# Changes to an antibody Fv against a hydrocarbon binding protein

The target was a hydrocarbon binding protein from Methanobacteriaceae.

Target sequence: MSEEEVQQITAAFLSETKDPVNIILTSVLMGFTNSLWRVSGEGSLGITRAFGEDLWNLIKVGSVMLGEEKDTSTPEKAMEFYAEYLGGYFSIADEIDFTVDNDTLKVQIKGCKLHHFTDYLEAKEVPRSVGCPMALSLIALMEDVTGEPFIMDSLESKDGNSEIVLKAL

Starting Fv, with heavy (HC) and light (LC) chains each numbered sequentially: VH: EVQLLESGGGLVRPGGSLRLSCAASEFTYILDLMVWVRQAPGKGLEWVSAIDHKTGKTYYADSVKSRFTISRDNSKNTLYLQMNSLRAEDTAVYYCARFTRHRGKLSSLWGRGTLVTVSS VL: QSVLTQPPSVSAAPGQKVAVSCSGSSSFMKTYDISWYQQLPGTAPKLLIYDDNKRPSGIPDRFSGSKSGTSATLGITGLQTGDEADYYCGTVSFSKRRMVFGGGTRLTVL

Predicted structure:
């Protein structure tokens, strides 16, 4: 929305991110997600839900290939795996905490390393439900393990800290 | 062979400070967590603090938050626990420990412990 | 109120078997894998069981673990006088970078 806000977020991203490969990969993700929303609007929702499914599958396959696989047969086990693999193995956040049952997932993320990407989407007025990889993959996780459809009930983010609430339909 | 060796315990008055050290070998695994665990005389085990080797981020039990600082000197492979504003309830044997998950297997290594006594 | 609750003591005769229980909320027990530690008198704890029922290398198979509902259980068969120790259940979380311990159970071999 605001050109000034987008410029500030882009400047913070470039100054705070030191790995050149991370800069270009995050920029690719920013550009693709924003252009998808700008061109397709609400029509992008089916595509980003498919992205979430593919991302969850890649997380599971990747864990097998790295020898880090765990039981994901229940919502509780799948969420502990997700938090340990993404939060522990890859350190994508300082902490991933959750409460879960068969019809509700609440996730609290502290110190998310993807915050520049999600801040950029917010400044461009892209709904977080369209572009947040954590939210999208968590929807797919819950649908995979429960067999029930899920929606994002809420997503709130500030300063790299997030709360995601998913509920069964 | 990996070994943990603690030092720095002793007697200190309330309000005082101590610095514990734990000599360790180099880490080679991604899921690797170094912790301090304490045990008050006649009591159970209580987790105190942890450090993530990859990021250097530190984590604390509520009972010690703001008073204790965990740190690591990577050049010396040494873990530290700086304990400030000590209280009588901090009296315990302090263990350093290392937990590693690799290829689905969990392993642990513990030091022998060092006694901290906080007393008038 | 401990997150994980253990009885303060158990006892059994040499050669017998014993079970040490560890209970927690349904949510906690469904979420986290339980580990067990042996602490012999005057020594540091040692990992006996992880992921509810797995033994680290070097732990004899007379030590076993299980979990059902809100309870986890450490089983010890063929009791020896050297098994007299404190036993703790707990968790290690690499996602939260913290541990939880039960209050401990003293095993006496009579």
């Amino acid at each position: 929305m605001s050109e000034e806000e987008v410029q500030q977020i882009t400047a913070a991203f470039l100054s705070e991110t030191k790995d050149p490969v991370n800069i270009i990969l995050t920029s690719v993700l920013m550009g693709f997600t924003n252009s998808l929303w700008r061109v397709s609007g609400e029509g992008s929702l089916g595509i980003t839900r498919a992205f979430g499914e593919d991302l969850w599958n890649l997380i599971k396959v990747g864990s097998v290939m790295l020898g880090e696989e765990k039981d994901t047969s229940t919502p509780e086990k799948a969420m502990e795996f997700y938090a340990e693999y993404l939060g522990g193995y890859f350190s994508i956040a300082d902490e991933i905490d959750f409460t879960v049952d068969n019809d509700t997932l609440k996730v609290q993320i502290k110190g998310c390393k993807l915050h520049h990407f999600t801040d950029y989407l917010e400044a461009k007025e892209v709904p977080r439900s369209v572009g947040c990889p954590m939210a999208l993959s968590l929807i797919a996780l819950m649908e995979d393990v429960t067999g029930e459809p899920f929606i994002m009930d809420s997503l709130e983010s500030k300063d790299g800290n997030s709360e995601i609430v998913l509920k069964a339909l | 062979e990996v070994q943990l060796l603690e030092s720095g315990g002793g007697l200190v008055r309330p309000g005082g400070s101590l610095r514990l050290s734990c000599a360790a070998s180099e880490f080679t695994y991604i899921l690797d967590l170094m912790v301090w665990v304490r045990q008050a005389p006649g009591k159970g085990l209580e987790w105190v603090s942890a450090i993530d080797h990859k990021t250097g981020k530190t984590y604390y039990a509520d009972s010690v938050k703001s008073r204790f600082t965990i740190s690591r000197d990577n050049s010396k492979n040494t873990l530290y626990l700086q304990m400030n504003s000590l209280r009588a309830e901090d009296t315990a044997v302090y263990y350093c420990a290392r937990f590693t998950r690799h290829r689905g297997k969990l392993s642990s290594l513990w030091g022998r412990g060092t006694l901290v006594t906080v007393s008038s | 109120q401990s997150v994980l609750t253990q009885p303060p003591s158990v006892s059994a005769a040499p050669g017998q078997k014993v079970a040490v229980s560890c209970s927690g909320s349904s949510s906690f027990m469904k979420t986290y894998d339980i580990s067990w530690y042996q602490q012999l008198p005057g020594t540091a704890p040692k990992l006996l069981i992880y992921d509810d029922n797995k033994r680290p290398s070097g732990i004899p198979d007379r030590f076993s673990g299980s979990k059902s509902g809100t309870s986890a259980t450490l089983g010890i068969t063929g009791l020896q006088t050297g098994d007299e120790a404190d036993y703790y259940c707990g968790t290690v979380s690499f996602s939260k970078r913290r541990m939880v311990f039960g209050g401990g159970t003293r095993l006496t071999v009579l």

All structures, and the effect of every change on binding, were computed rather than measured.

1. The first trial changed LC Phe94, which lay against target Glu84, to Tyr. Predicted affinity fell far below that of the starting design, which remained the incumbent. The variant had no reliable pose, so the cost of the added hydroxyl went unexplained.

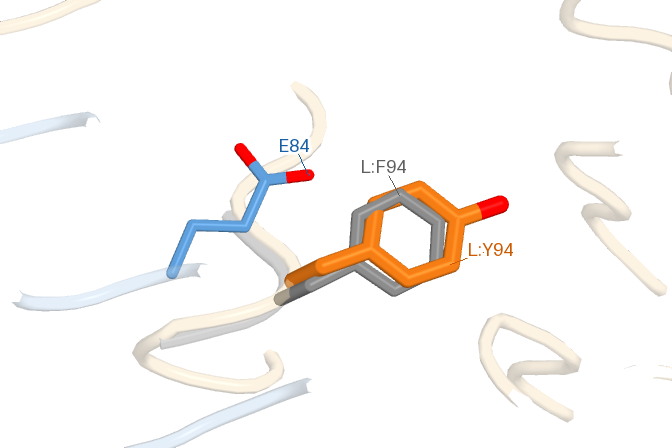
LC Phe94 (gray) to Tyr (orange), overlaid on the earlier pose, with target Glu84 (blue). Here and below, any dashes link polar atoms that lie close in one sampled model; the discussion ignores those that don't recur across predictions.

2. LC Arg97, which hydrogen-bonded to the backbone of target Gly87 and Asp94, was changed to Lys. Calculations indicated that this strongly disfavored complex formation. No dependable pose emerged. Lysine kept the charge, suggesting that arginine's reach and multiple hydrogen-bond donors mattered.

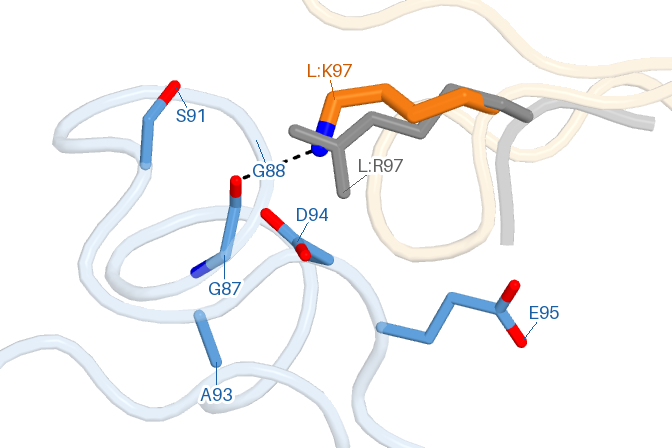
LC Arg97 to Lys, with target Gly87, Ser91 and Asp94.

3. LC Ser95 rested against target Ala83. When it was changed to Phe, predicted binding was greatly weakened. The binder's placement became uncertain, possibly because a ring could not fit so close to the target helix.

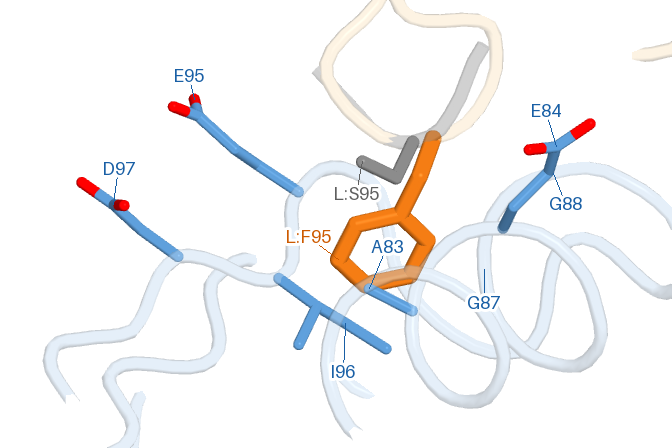
LC Ser95 to Phe, overlaid on the earlier pose, with target Ala83, Glu84 and Ile96.

4. LC Lys30, which contacted target Glu76, was changed to Val. This form was predicted to perform far worse than the incumbent. Its contacts could not be established, but a short, neutral side chain may have suited the acidic neighbor poorly.

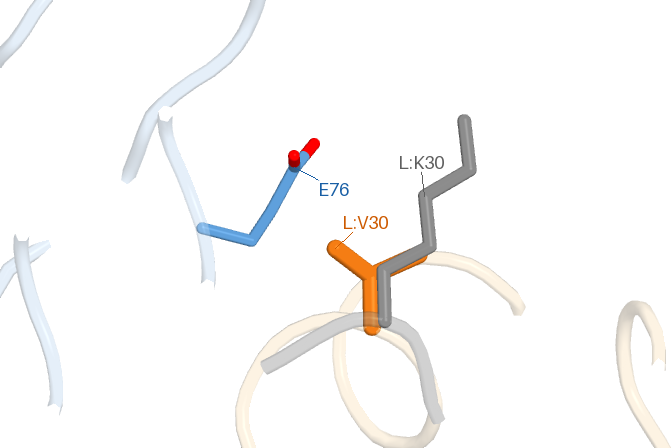
LC Lys30 to Val, overlaid on the earlier pose, with target Glu76.

5. This trial combined HC Lys57 to Val with LC Tyr32 to Lys. HC Lys57 had formed a salt bridge with target Asp94, and LC Tyr32 had leaned on target Glu80. The variant was a stronger predicted binder and became the incumbent. HC Val57 still touched Asp94, without the salt bridge, while LC Lys32 formed one with Glu80. HC Asp52 gained a hydrogen bond to target Ser91, and LC Thr31 reached Glu80. Target Glu84 gained a hydrogen bond from LC Ser93 but lost its salt bridge with HC Arg101 and its packing against HC Leu31 and LC Phe94. The new charge pair and the rearrangement plausibly helped, although neither change could be credited alone.

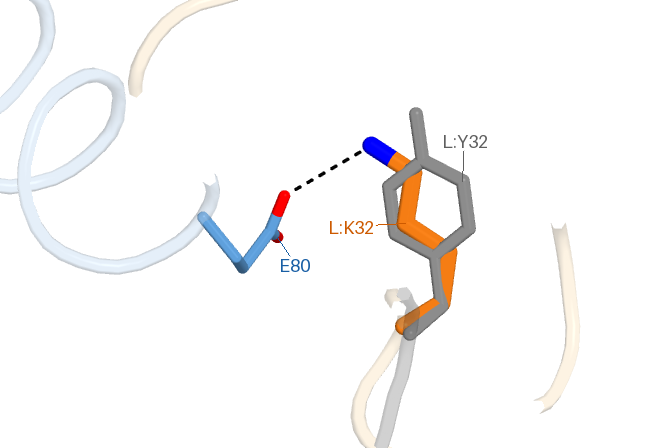
LC Tyr32 to Lys, with target Glu80.

6. LC Phe94, whose backbone now hydrogen-bonded to target Glu84, was changed to Val. Relative to the incumbent, predicted affinity was sharply lowered. No trustworthy pose was found. A small, beta-branched residue may have failed to support the loop shape that presented this backbone.

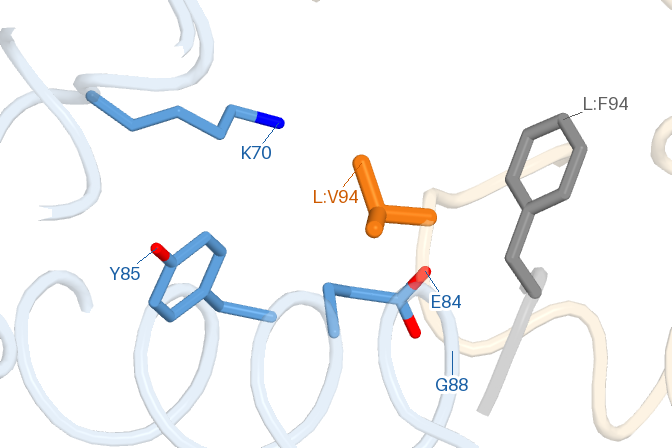
LC Phe94 to Val, overlaid on the earlier pose, with target Glu84, Tyr85 and Gly88.

7. LC Arg97, by now hydrogen-bonded to target Ser91 and the backbone of target Gly87, Ala93 and Asp94, was changed to Asp. The calculations indicated that association was heavily disfavored. The pose was unresolved, but a short carboxylate would be unable to donate hydrogen bonds to those backbone carbonyls.

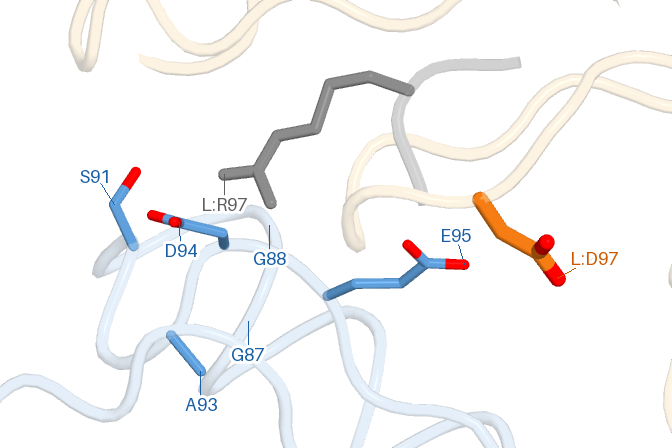
LC Arg97 to Asp, overlaid on the earlier pose, with target Gly87, Ser91, Ala93 and Asp94.

8. HC Gly104 shared a backbone-to-backbone hydrogen bond with target Gly67. When it was changed to Ser, predicted binding was essentially unchanged, and the incumbent was kept. Serine bonded to the backbone of target Glu69 instead, apparently an even exchange.

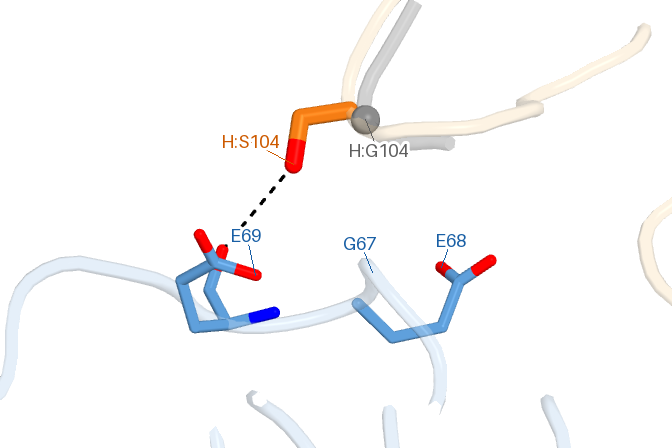
HC Gly104 to Ser, with target Gly67, Glu68 and Glu69.

9. LC Phe94, with its backbone bonded to target Glu84, was again changed to Tyr. This form was predicted to perform better than the incumbent and replaced it. The backbone bond persisted. LC Ser95 lost contact with target Gly87 but gained a backbone-to-backbone hydrogen bond with target Ile96, and LC Arg97 bonded to the backbone of target Gly88. The benefit thus seemed to come from better seating of the loop. Since the same change had fared badly in trial 1, its value appeared to depend on the changes from trial 5.

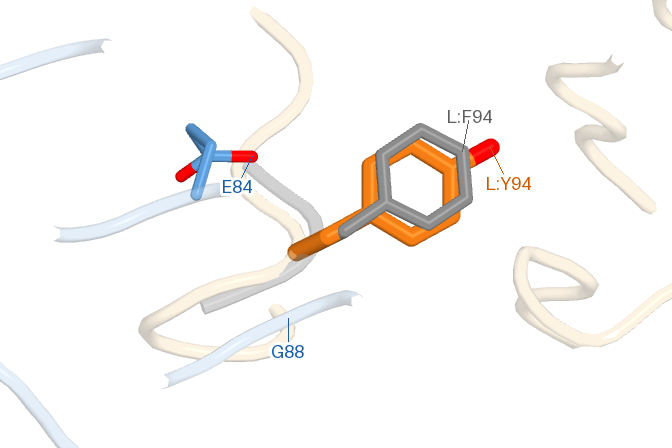
LC Phe94 to Tyr, with target Glu84 and Gly88.

10. HC Lys54, which hydrogen-bonded to target Ser91 and the backbone of target Gly88, was changed to Leu. The variant was a much weaker predicted binder. It could not be placed reliably, perhaps because leucine's side chain could supply neither bond.

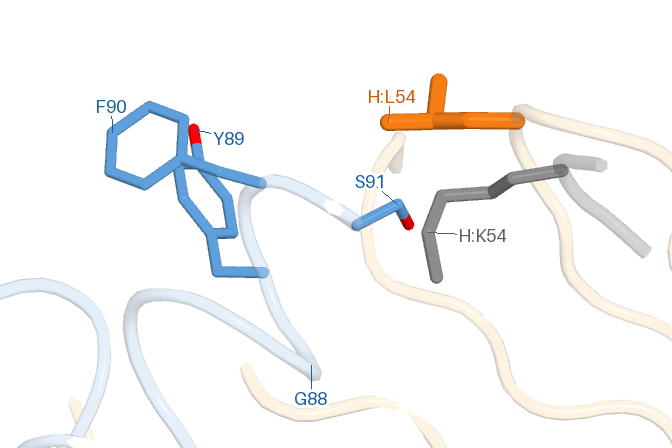
HC Lys54 to Leu, with target Gly88 and Ser91.

11. HC Ile30, which sat against target Tyr89, was changed to Pro. Predicted affinity was raised, and the variant became the incumbent. Proline touched the same tyrosine, so the contacts did not explain the gain. Its ring may have steadied the loop in a suitable shape.

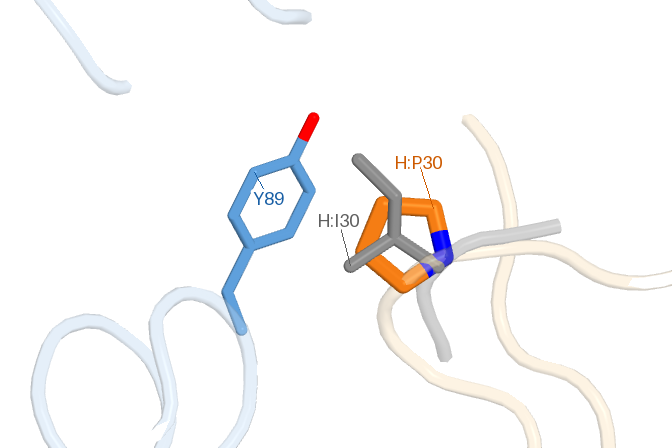
HC Ile30 to Pro, with target Tyr89.

12. HC Arg101, which lay near the like charge of target Lys70, was changed to Glu. Calculations indicated that the reversal strongly disfavored complex formation. No credible pose remained. Any attraction to Lys70 may have been outweighed by repulsion from target Glu68 and Glu84.

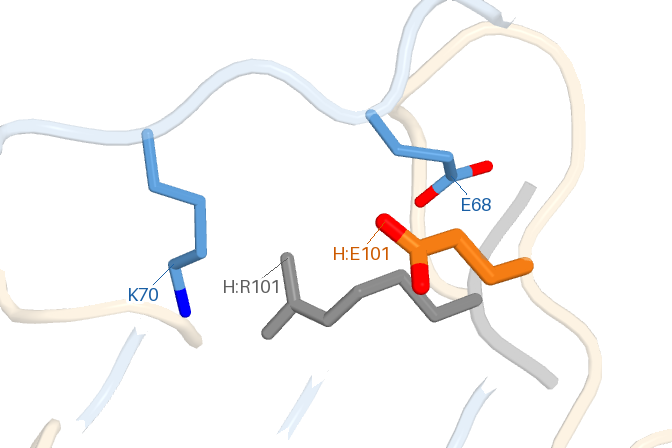
HC Arg101 to Glu, overlaid on the earlier pose, with target Glu68 and Lys70.

13. HC Pro30 touched target Tyr89, while LC Arg97 bonded to target Gly87, Ser91 and Asp94. When HC Pro30 to Leu and LC Arg97 to Phe were introduced together, predicted binding was severely weakened. The pose was indeterminate. Trials 2 and 7 made the lost arginine a likely cause, but the two changes were not separated.

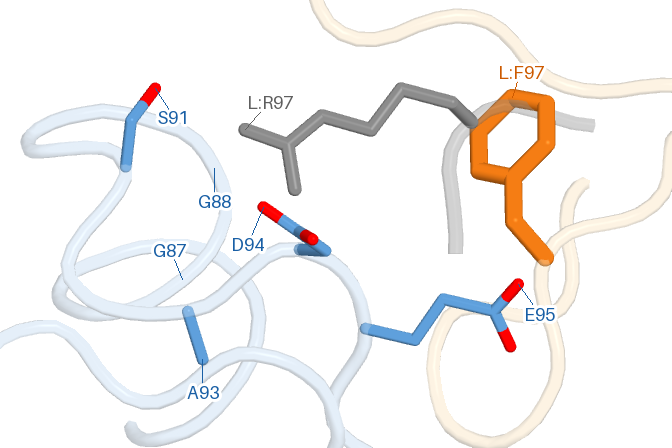
LC Arg97 to Phe, overlaid on the earlier pose, with target Gly87, Ser91 and Asp94.

14. HC Pro30 to Ile, beside target Tyr89, was combined with LC Ser93 to Asn, where serine had hydrogen-bonded to target Glu84. This form was predicted to perform far worse than the incumbent. Isoleucine still met Tyr89, but asparagine made no lasting target contact. LC Tyr94 and LC Ser95 also lost their hydrogen bonds to Glu84, which regained its salt bridge with HC Arg101 and lay near the like charge of LC Asp33. Disruption of this network probably added to the cost of removing proline.

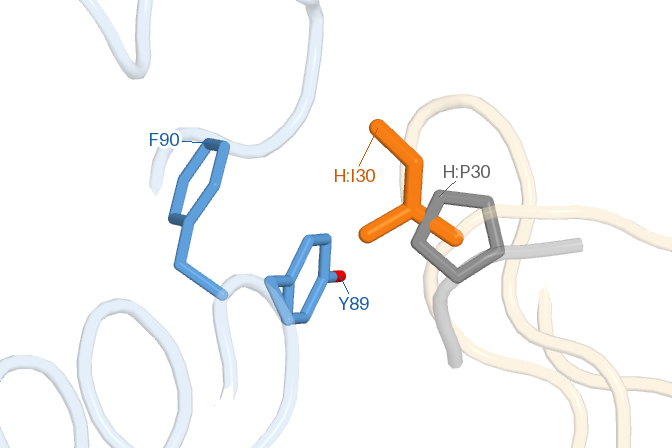
HC Pro30 to Ile, with target Tyr89 and Phe90.

15. HC Leu31, which lay against target Gly88 and Tyr89, was changed to Ile. The variant was a weaker predicted binder and was not retained. Isoleucine kept both contacts, and LC Tyr94 gained packing against target Glu84, but LC Ser93 lost its hydrogen bond there. The different branching may have shifted the fit along the helix.

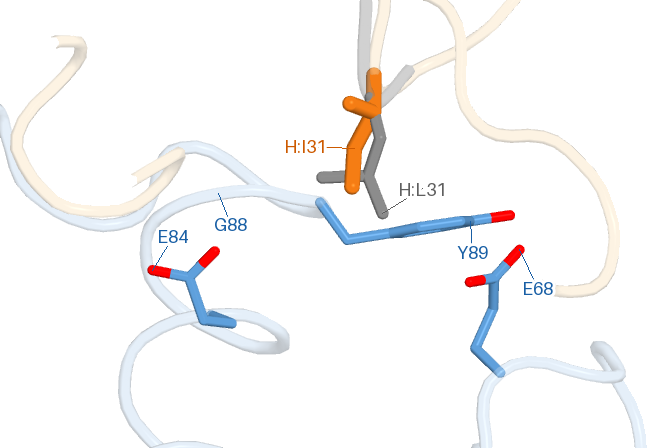
HC Leu31 to Ile, with target Glu84, Gly88 and Tyr89.

The best design came from trial 11 and carried HC Ile30 to Pro, HC Lys57 to Val, LC Tyr32 to Lys and LC Phe94 to Tyr. It was predicted to bind far better than the starting design, with a confidently modelled interface.

Final sequence: VH: EVQLLESGGGLVRPGGSLRLSCAASEFTYPLDLMVWVRQAPGKGLEWVSAIDHKTGVTYYADSVKSRFTISRDNSKNTLYLQMNSLRAEDTAVYYCARFTRHRGKLSSLWGRGTLVTVSS VL: QSVLTQPPSVSAAPGQKVAVSCSGSSSFMKTKDISWYQQLPGTAPKLLIYDDNKRPSGIPDRFSGSKSGTSATLGITGLQTGDEADYYCGTVSYSKRRMVFGGGTRLTVL

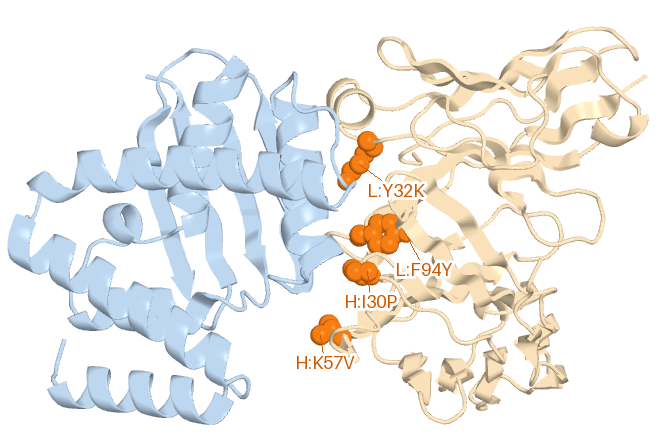
The final complex, with the target pale blue, the binder pale orange and side chains that differ from the start as orange spheres.

On this largely acidic site, the predictions favored long, basic side chains: Arg at LC 97 and Lys at HC 54 to donate hydrogen bonds around target Gly87 to Asp94, and Lys at LC 30 beside target Glu76. Lys at LC 32, facing target Glu80, was favored jointly with Val at HC 57. Around target Glu84, they favored small, polar serines at LC 93 and 95 flanking an aromatic residue, preferably Tyr once the trial 5 changes were present. At target Tyr89, they favored nonpolar Pro at HC 30 and Leu at HC 31. They argued against replacing LC Arg97, even with Lys, and against bulk at LC 95, an acid at HC 101, or beta-branching at LC 94 or HC 31.